Target, a VapC family toxin from a bacterial type II toxin-antitoxin system: MRKVLIDTNMYSAFKRGNKDIVSAFQHIDYIGINIVVLAELYAGFKGSKKENSNRIELESFINSPRVHFINNDMDTADFYAQIFNSLKKKGTPIPTNDIWIAASALQNGLALFTLDKHFQYVDGLILK

Starting nanobody: EVQLLESGGGLVQPGGSLRLSCAASGRTSGILAMGWFRQAPGKGREFVATILRILGDTYYGDSVKGRFTISRDNSKNTAYLQMNSLRAEDTAVYYCAALLEPTDDVDLPSEYAYWGQGTQVTVSS

Structure prediction before any mutation:
């Protein structure tokens, strides 16, 4: 797969230099990062002695030609509602922020590149 | 390479306001942040302010917090420094600088790869 959306844990694994993840990123033409992932990263940075460098590293990541920031909109909200109700009917809830991330992936036609297996419960979501 | 061109310096009375501009040209796609440093005669370069290009986070030196505001217009590759409530101690040559690599030390001149020629700001009655 050459176009993906990443979640917070995937960004963190890439930043740490995980060999398999760094190698996988080299073959991806489009890397999306959603506003919810930014919020989670910022929340983690706030408690850190390295807040400034962490924010500037994120700036450098988003500055890459292959990386694209993706905001939420009214269509994202519709996808969110569909996913929320589907998961409720299945009895397989996932964290609210992960529903937003899944909604963004579906809305933008992107596979989700993630380490979290609970995304498998989201109908129509392709996992890398 | 990157070229930085400052403008907007001048003479102003204490309590007055002035707005500096820094236009970046050349290979600007690698710029992570644009900032301002100032140098009074016989002194080293003092950090004034820096702004991240995409994310827009701002950083200020303690001596200018609350009086100076940094901003940018990415369509023009330009950073702005709005200086209010100016004091005699703000008299200096103001240099624009560009950051190309992540750092914890946004306030250190050595972290910035490119520099403008400077613009004089003089606060005097």
């Amino acid at each position: 797969m050459r176009k993906v959306l990443i979640d917070t844990n995937m960004y963190s694994a890439f930043k740490r230099g995980n060999k398999d993840i760094v190698s996988a990123f080299q073959h991806i033409d489009y890397i999306g990062i959603n506003i919810v992932v930014l919020a989670e990263l910022y929340a983690g940075f706030k408690g850190s002695k390295k807040e400034n460098s962490n924010r500037i590293e994120l700036e450098s990541f988003i500055n890459s030609p292959r990386v694209h920031f993706i905001n939420n909109d009214m269509d994202t909200a519709d996808f969110y509602a569909q996913i929320f109700n589907s998961l409720k009917k299945k009895g397989t809830p996932i964290p609210t922020n992960d529903i937003w991330i899944a909604a963004s992936a579906l809305q933008n036609g992107l596979a989700l590149f993630t380490l979290d297996k609970h995304f498998q419960y989201v109908d129509g979501l392709i996992l890398k | 390479e990157v070229q930085l061109l400052e403008s907007g310096g001048g003479l102003v009375q204490p309590g007055g306001s002035l707005r500096l501009s820094c236009a970046a040209s050349g290979r600007t796609s690698g710029i992570l942040a644009m900032g301002w440093f100032r140098q009074a005669p016989g002194k080293g370069r003092e950090f004034v302010a820096t702004i991240l290009r995409i994310l827009g986070d701002t950083y200020y030196g303690d001596s200018v917090k609350g009086r100076f505001t940094i901003s940018r217009d990415n369509s023009k590759n330009t950073a702005y420094l709005q200086m209010n409530s100016l004091r005699a101690e703000d008299t200096a040559v103001y240099y624009c600088a560009a950051l190309l690599e992540p750092t914890d030390d946004v306030d250190l001149p050595s972290e910035y790869a490119y520099w403008g020629q400077g613009t004089q700001v003089t606060v005097s009655s």

The site was mostly helical, spanning much of target Glu51 to Asn63, plus Leu38, Tyr42 and the loop residues Lys49 and Lys50. Numbering is sequential along each chain, not an antibody scheme. All structures and outcomes here were computed, not measured.

## Trial 1: S29T

Binder Ser29, in CDR1, hydrogen-bonded through its backbone to target Asn63. Threonine was predicted to be neutral, so the starting design remained the baseline. The bond persisted, probably because it did not involve the binder's side chain.

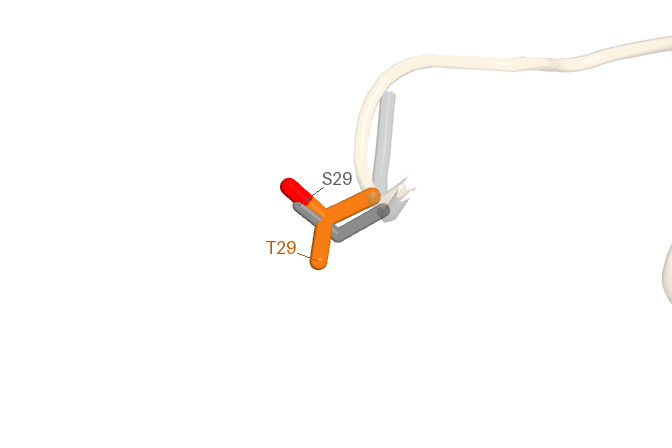
S29T, with the old side chain gray and the new orange; target residues, blue in other close-ups, are too distant to appear. The close-ups each come from a single predicted structure, whose polar contacts are dashed; the discussion ignores those that don't recur across predictions.

## Trial 2: D57T

Binder Asp57, in CDR2, formed a salt bridge with target Arg55. Predicted affinity rose, and D57T entered the baseline. Thr57 hydrogen-bonded to and lay against that arginine, which binder Leu52 now touched too, while binder Arg53 gained a backbone bond to target Glu59. A compact, uncharged side chain may have seated the loop better.

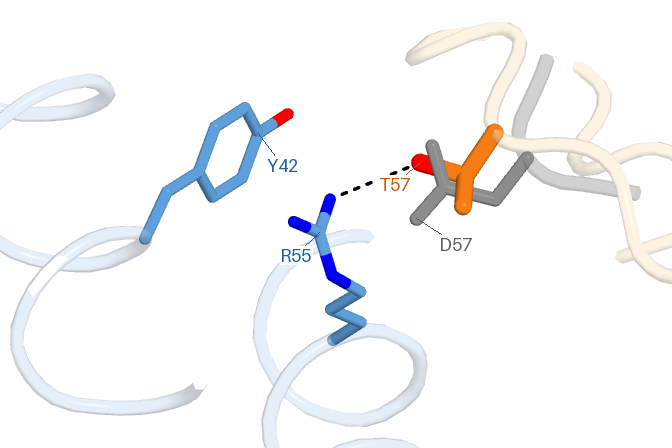
D57T with target Tyr42 and Arg55.

## Trial 3: L32M

Binder Leu32, in CDR1, rested against target Glu59, Ser60 and Asn63. Computed binding went down sharply. No reliable pose emerged; flexible methionine may have fitted the helix less well than branched leucine.

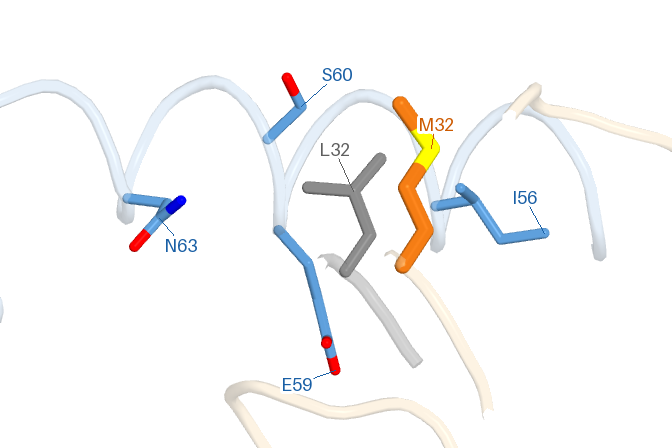
L32M with target Ile56, Glu59, Ser60 and Asn63.

## Trial 4: L55E/Y59I

In CDR2, Leu55 touched target Leu58, Glu59 and Ile62, while binder Tyr59 met target Asn52. The pair was predicted to be strongly deleterious, and its placement was uncertain. A carboxylate beside target Glu59 could be repelled, but neither substitution was tested alone.

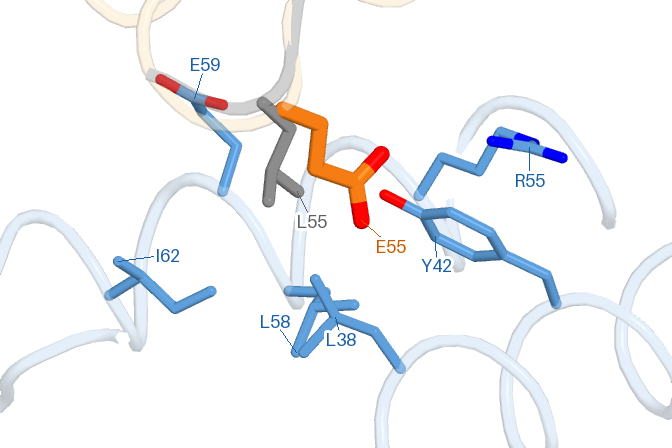
L55E overlaid on the earlier pose, with target residues including Leu58, Glu59 and Ile62.

## Trial 5: R53G/L99W

Arg53 in CDR2 hydrogen-bonded to target Glu59 and Asn63, and Leu99 in CDR3 touched target Ile56. Predicted affinity fell steeply, with no dependable structure. Glycine may have loosened the loop, or tryptophan crowded the helix.

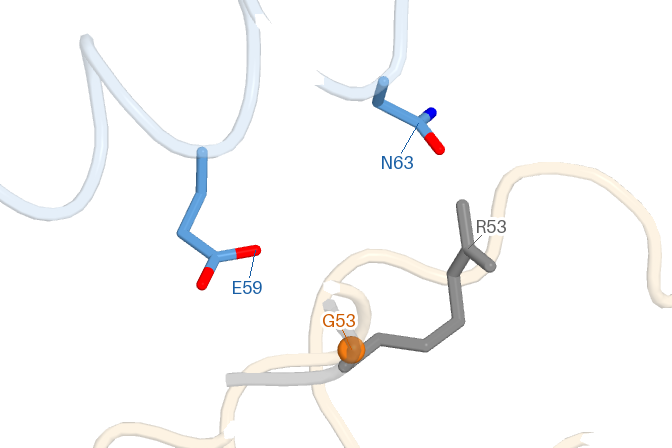
R53G with target Glu59 and Asn63.

## Trial 6: I54Y/D104R

Ile54 in CDR2 contacted target Glu59, Ile62 and Asn63; Asp104 in CDR3 hydrogen-bonded to target Asn52 and Ser53. Computed binding went far down, and the new contacts could not be established. Either tyrosine's bulk or a positive charge near target Lys50 could have been responsible.

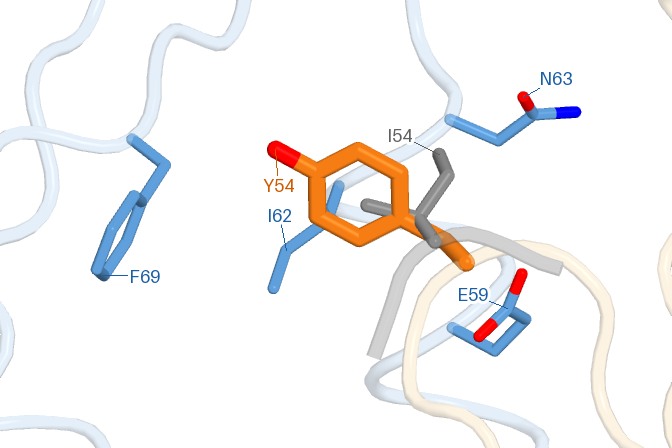
I54Y with target Glu59, Ile62, Asn63 and Phe69.

## Trial 7: L52R/L99E

Leu52 in CDR2 lay against target Arg55 and Glu59, and binder Leu99 against target Ile56. Predicted affinity dropped heavily. The variant could not be placed reliably, perhaps because burying charges where leucines had sat meant a costly loss of hydration.

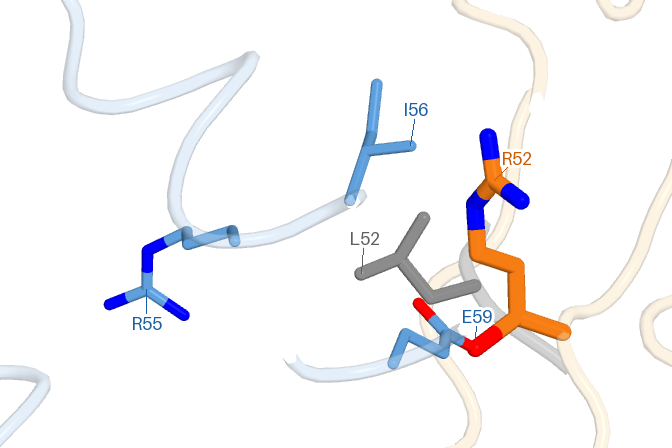
L52R with target Arg55, Ile56 and Glu59.

## Trial 8: E111N

Binder Glu111, in CDR3, had no lasting contact with the target. Computed binding was essentially unchanged, and the substitution was not kept. Asn111 made no stable contact either, which likely explains the result.

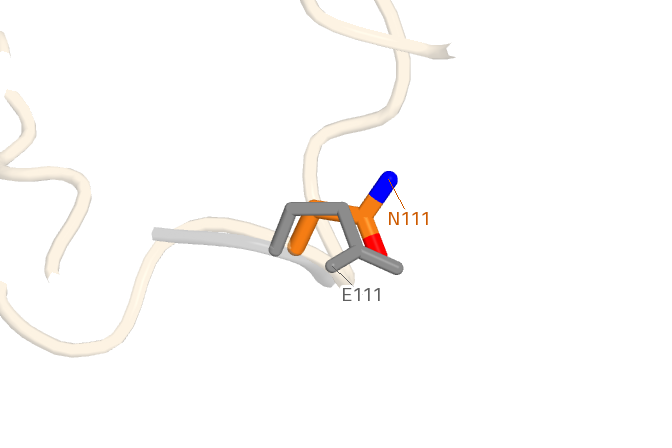
E111N, with no target residue near enough to draw.

## Trial 9: G30N

Binder Gly30, in CDR1, only grazed target Asn63. Asparagine was predicted to be neutral and was set aside. Its contact was equally marginal, and binder Thr57 lost its packing against target Arg55 without evident cost.

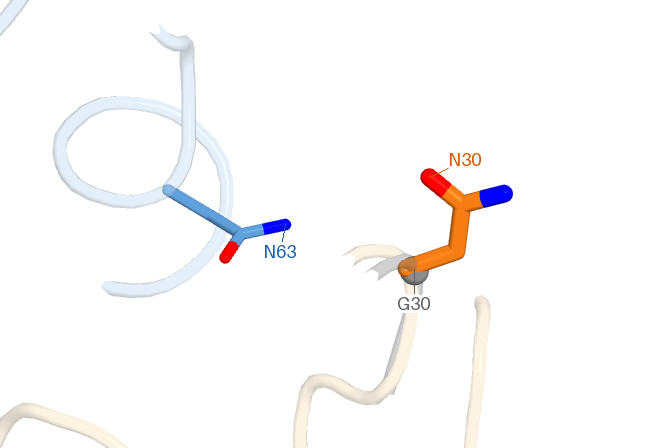
G30N with target Asn63.

## Trial 10: L52M/P102L

Binder Leu52 touched target Arg55 and Glu59, while Pro102 in CDR3 sat against target Ile56 and Glu57. Predicted affinity fell sharply, leaving no trustworthy pose. Both replacements were hydrophobic, suggesting that side-chain shape or proline's rigidity mattered too.

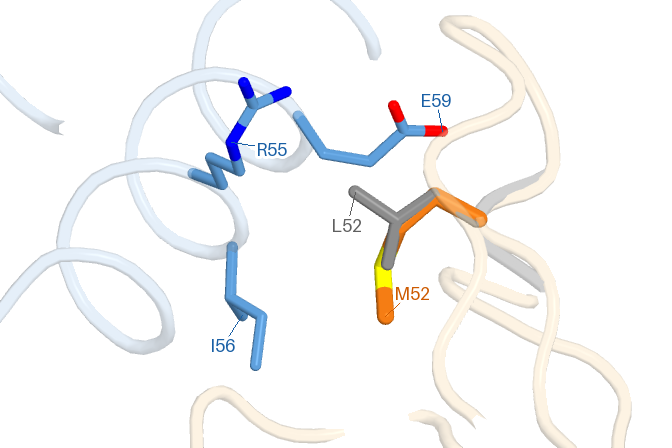
L52M with target Arg55, Ile56 and Glu59.

## Trial 11: G30Q

Binder Gly30 lay just within reach of target Asn63. With glutamine, predicted affinity held level and the baseline stood. The longer amide still only brushed that residue, apparently adding nothing useful.

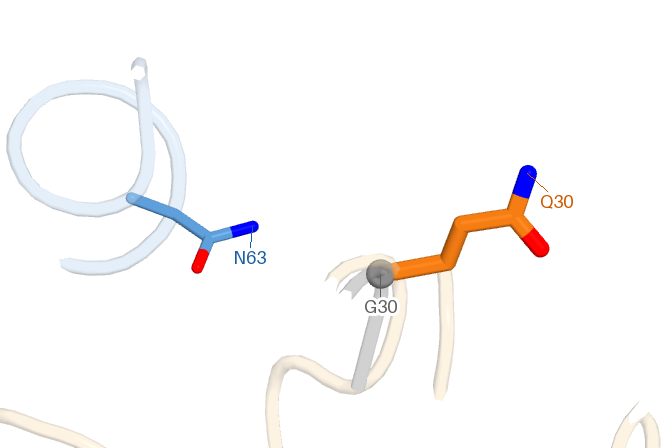
G30Q with target Asn63.

## Trial 12: D104E/E111N

Binder Asp104 hydrogen-bonded to target Asn52 and Ser53, whereas binder Glu111 had no regular target partner. Computed binding went up greatly, and both substitutions joined the baseline. Glu104 kept those bonds, added one to the backbone of target Asn52, and packed against target Lys50 and Asn52. Since E111N alone had been neutral, D104E probably drove the gain, its extra methylene carrying the carboxylate closer to the start of the helix, where free backbone NH groups tend to favor acids.

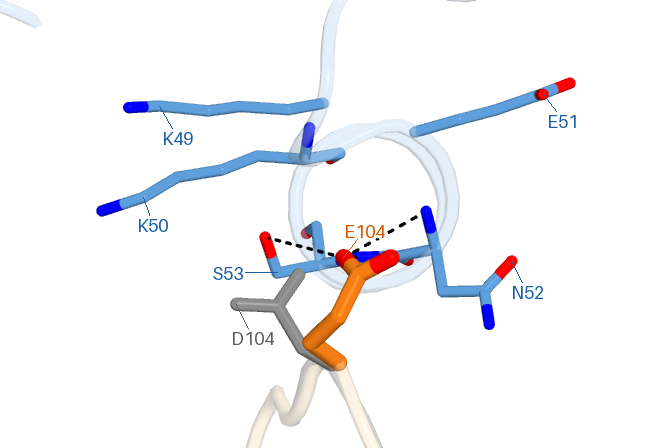
D104E with target Lys49, Lys50, Glu51, Asn52 and Ser53.

## Trial 13: T103S

Binder Thr103, in CDR3, lightly touched target Asn52, Ser53 and Ile56. Serine was predicted to be strongly deleterious. It made the same faint contacts, so these do not explain the loss; threonine's branching may have helped shape the loop.

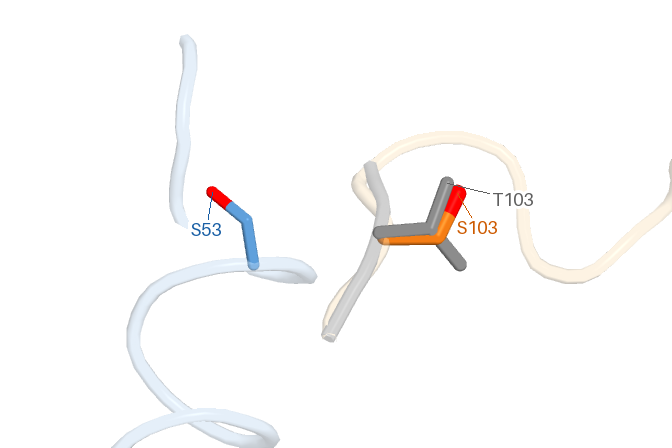
T103S with target Ser53.

## Trial 14: Y59N/P102D

Binder Tyr59 leaned on target Asn52, and binder Pro102 on target Ile56 and Glu57. Computed binding went down steeply. Asn59 hydrogen-bonded to target Asn52, while Asp102 still touched target Ile56 but brought its negative charge close to target Glu57. Binder Glu104 also lost a bond to target Ser53. Repulsion is a plausible cause, though losing the aromatic ring may have contributed.

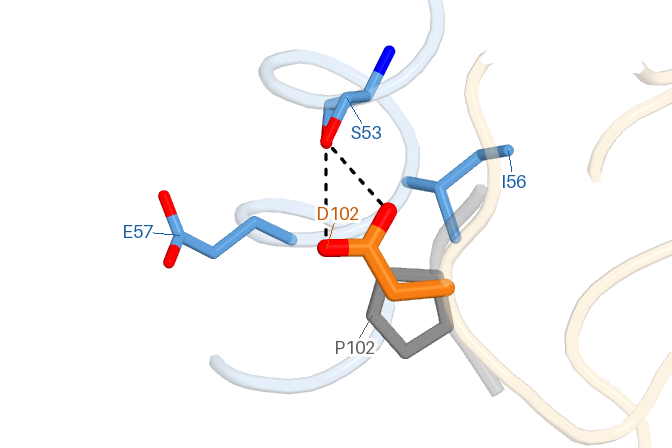
P102D with target Ser53, Ile56 and Glu57.

## Trial 15: L52K

In this baseline, binder Leu52 nestled against target Arg55, Ile56 and Glu59. Lysine caused a large fall in predicted affinity. No convincing pose resulted; a positive charge probably suited neither the nonpolar contact nor the neighboring target arginine.

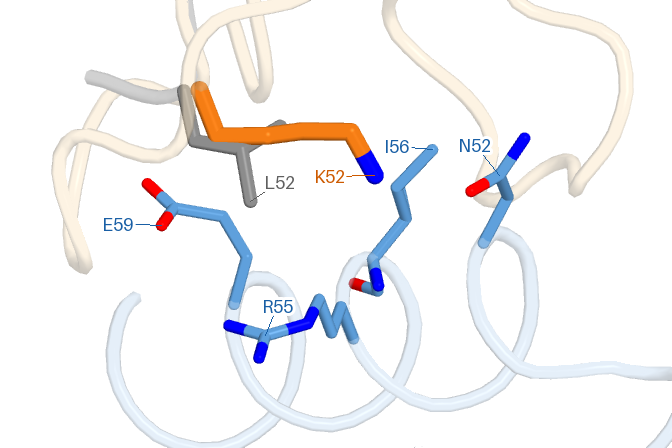
L52K overlaid on the earlier pose, with target Asn52, Arg55, Ile56 and Glu59.

## Trial 16: G30V

Binder Gly30 made only glancing contact with target Asn63. Valine left computed binding about the same and was not adopted. It had no consistent target contact, as might be expected at the rim, though binder Glu104 gained a bond to the backbone of target Glu51.

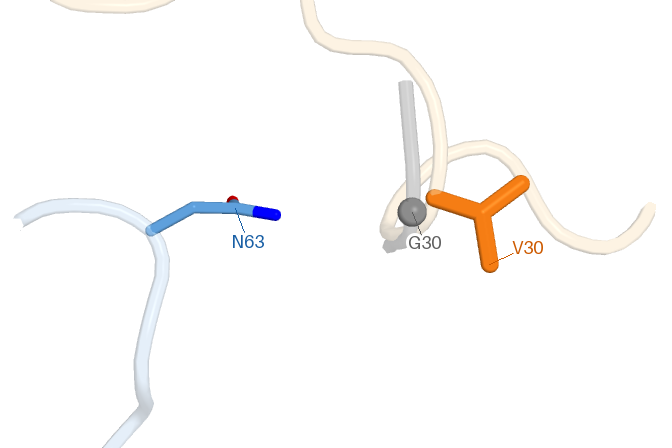
G30V with target Asn63.

## Trial 17: G30N/L52A

Binder Gly30 skimmed target Asn63, and binder Leu52 contacted target Arg55, Ile56 and Glu59. Predicted affinity fell far below the baseline. Asn30 remained marginal, and Ala52 reached only target Glu59, although binder Glu104 gained a bond to the target Glu51 backbone. G30N had been neutral on an earlier baseline, so lost leucine packing was the likelier cause.

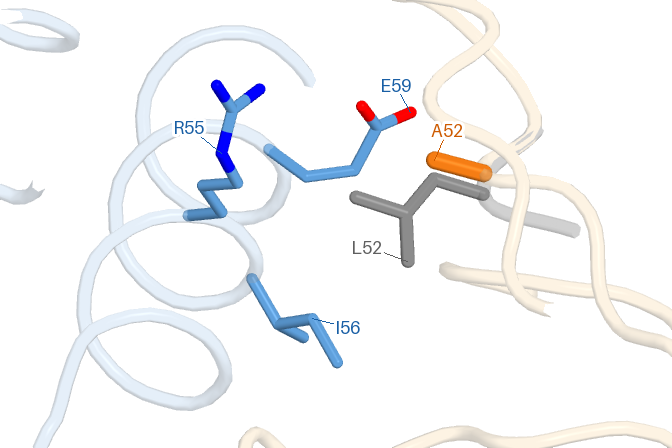
L52A with target Arg55, Ile56 and Glu59.

## Trial 18: L32Y/E104W

Binder Leu32 touched target Ile56, Glu59, Ser60 and Asn63, while binder Glu104 engaged target Lys50, Asn52 and Ser53. The pair was predicted to be highly deleterious, and its geometry was unresolved. Either ring may have been too bulky, and tryptophan could not replace a carboxylate as a hydrogen-bond acceptor.

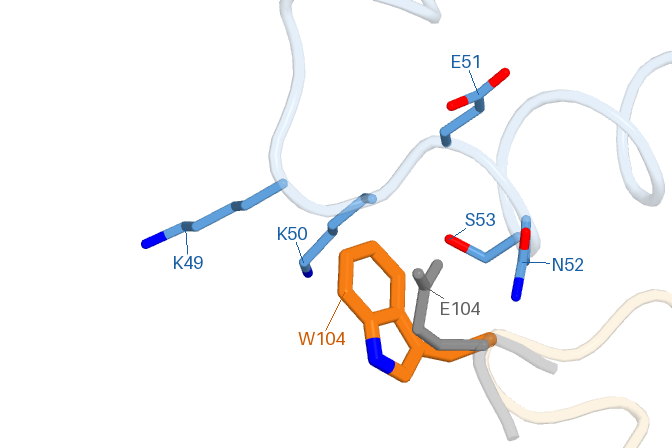
E104W overlaid on the earlier pose, with target Lys49 through Ser53.

## The final design and what the target wants

The best design came from trial 12 and carried D57T/D104E/E111N, with predicted affinity far above the start.

Final nanobody: EVQLLESGGGLVQPGGSLRLSCAASGRTSGILAMGWFRQAPGKGREFVATILRILGTTYYGDSVKGRFTISRDNSKNTAYLQMNSLRAEDTAVYYCAALLEPTEDVDLPSNYAYWGQGTQVTVSS

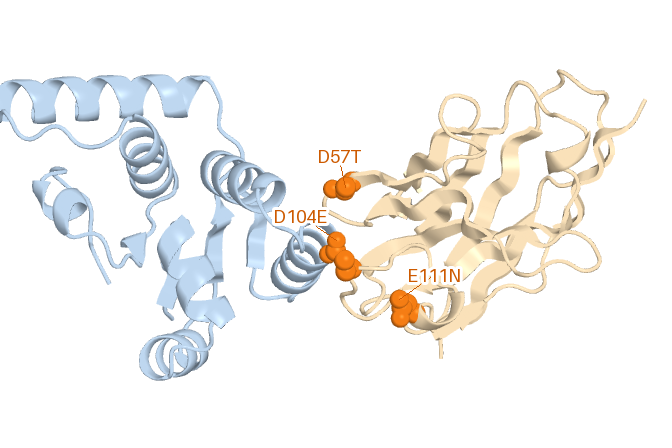
The final complex, target pale blue and binder pale orange, with side chains changed from the start as orange spheres.

The predictions favored a nonpolar binder surface along the target helix: Leu32, Leu52, Leu99 and Pro102 around target Ile56, and binder Ile54 and Leu55 against target Ile62, their backbones bonding to target Glu59. Among polar contacts, they favored threonine over aspartate at binder position 57, facing target Arg55, and probably glutamate over aspartate at 104, reaching target Asn52 and Ser53.

Binder positions 29, 30 and 111 tolerated what was tried. The predictions favored keeping binder Leu32, Leu52 and Thr103, where single substitutions were costly. On the less separable evidence of paired substitutions, they also argued against shrinking binder Leu52, adding charges or large rings to the nonpolar surface, placing an acid beside target Glu57, or removing the acid at binder position 104.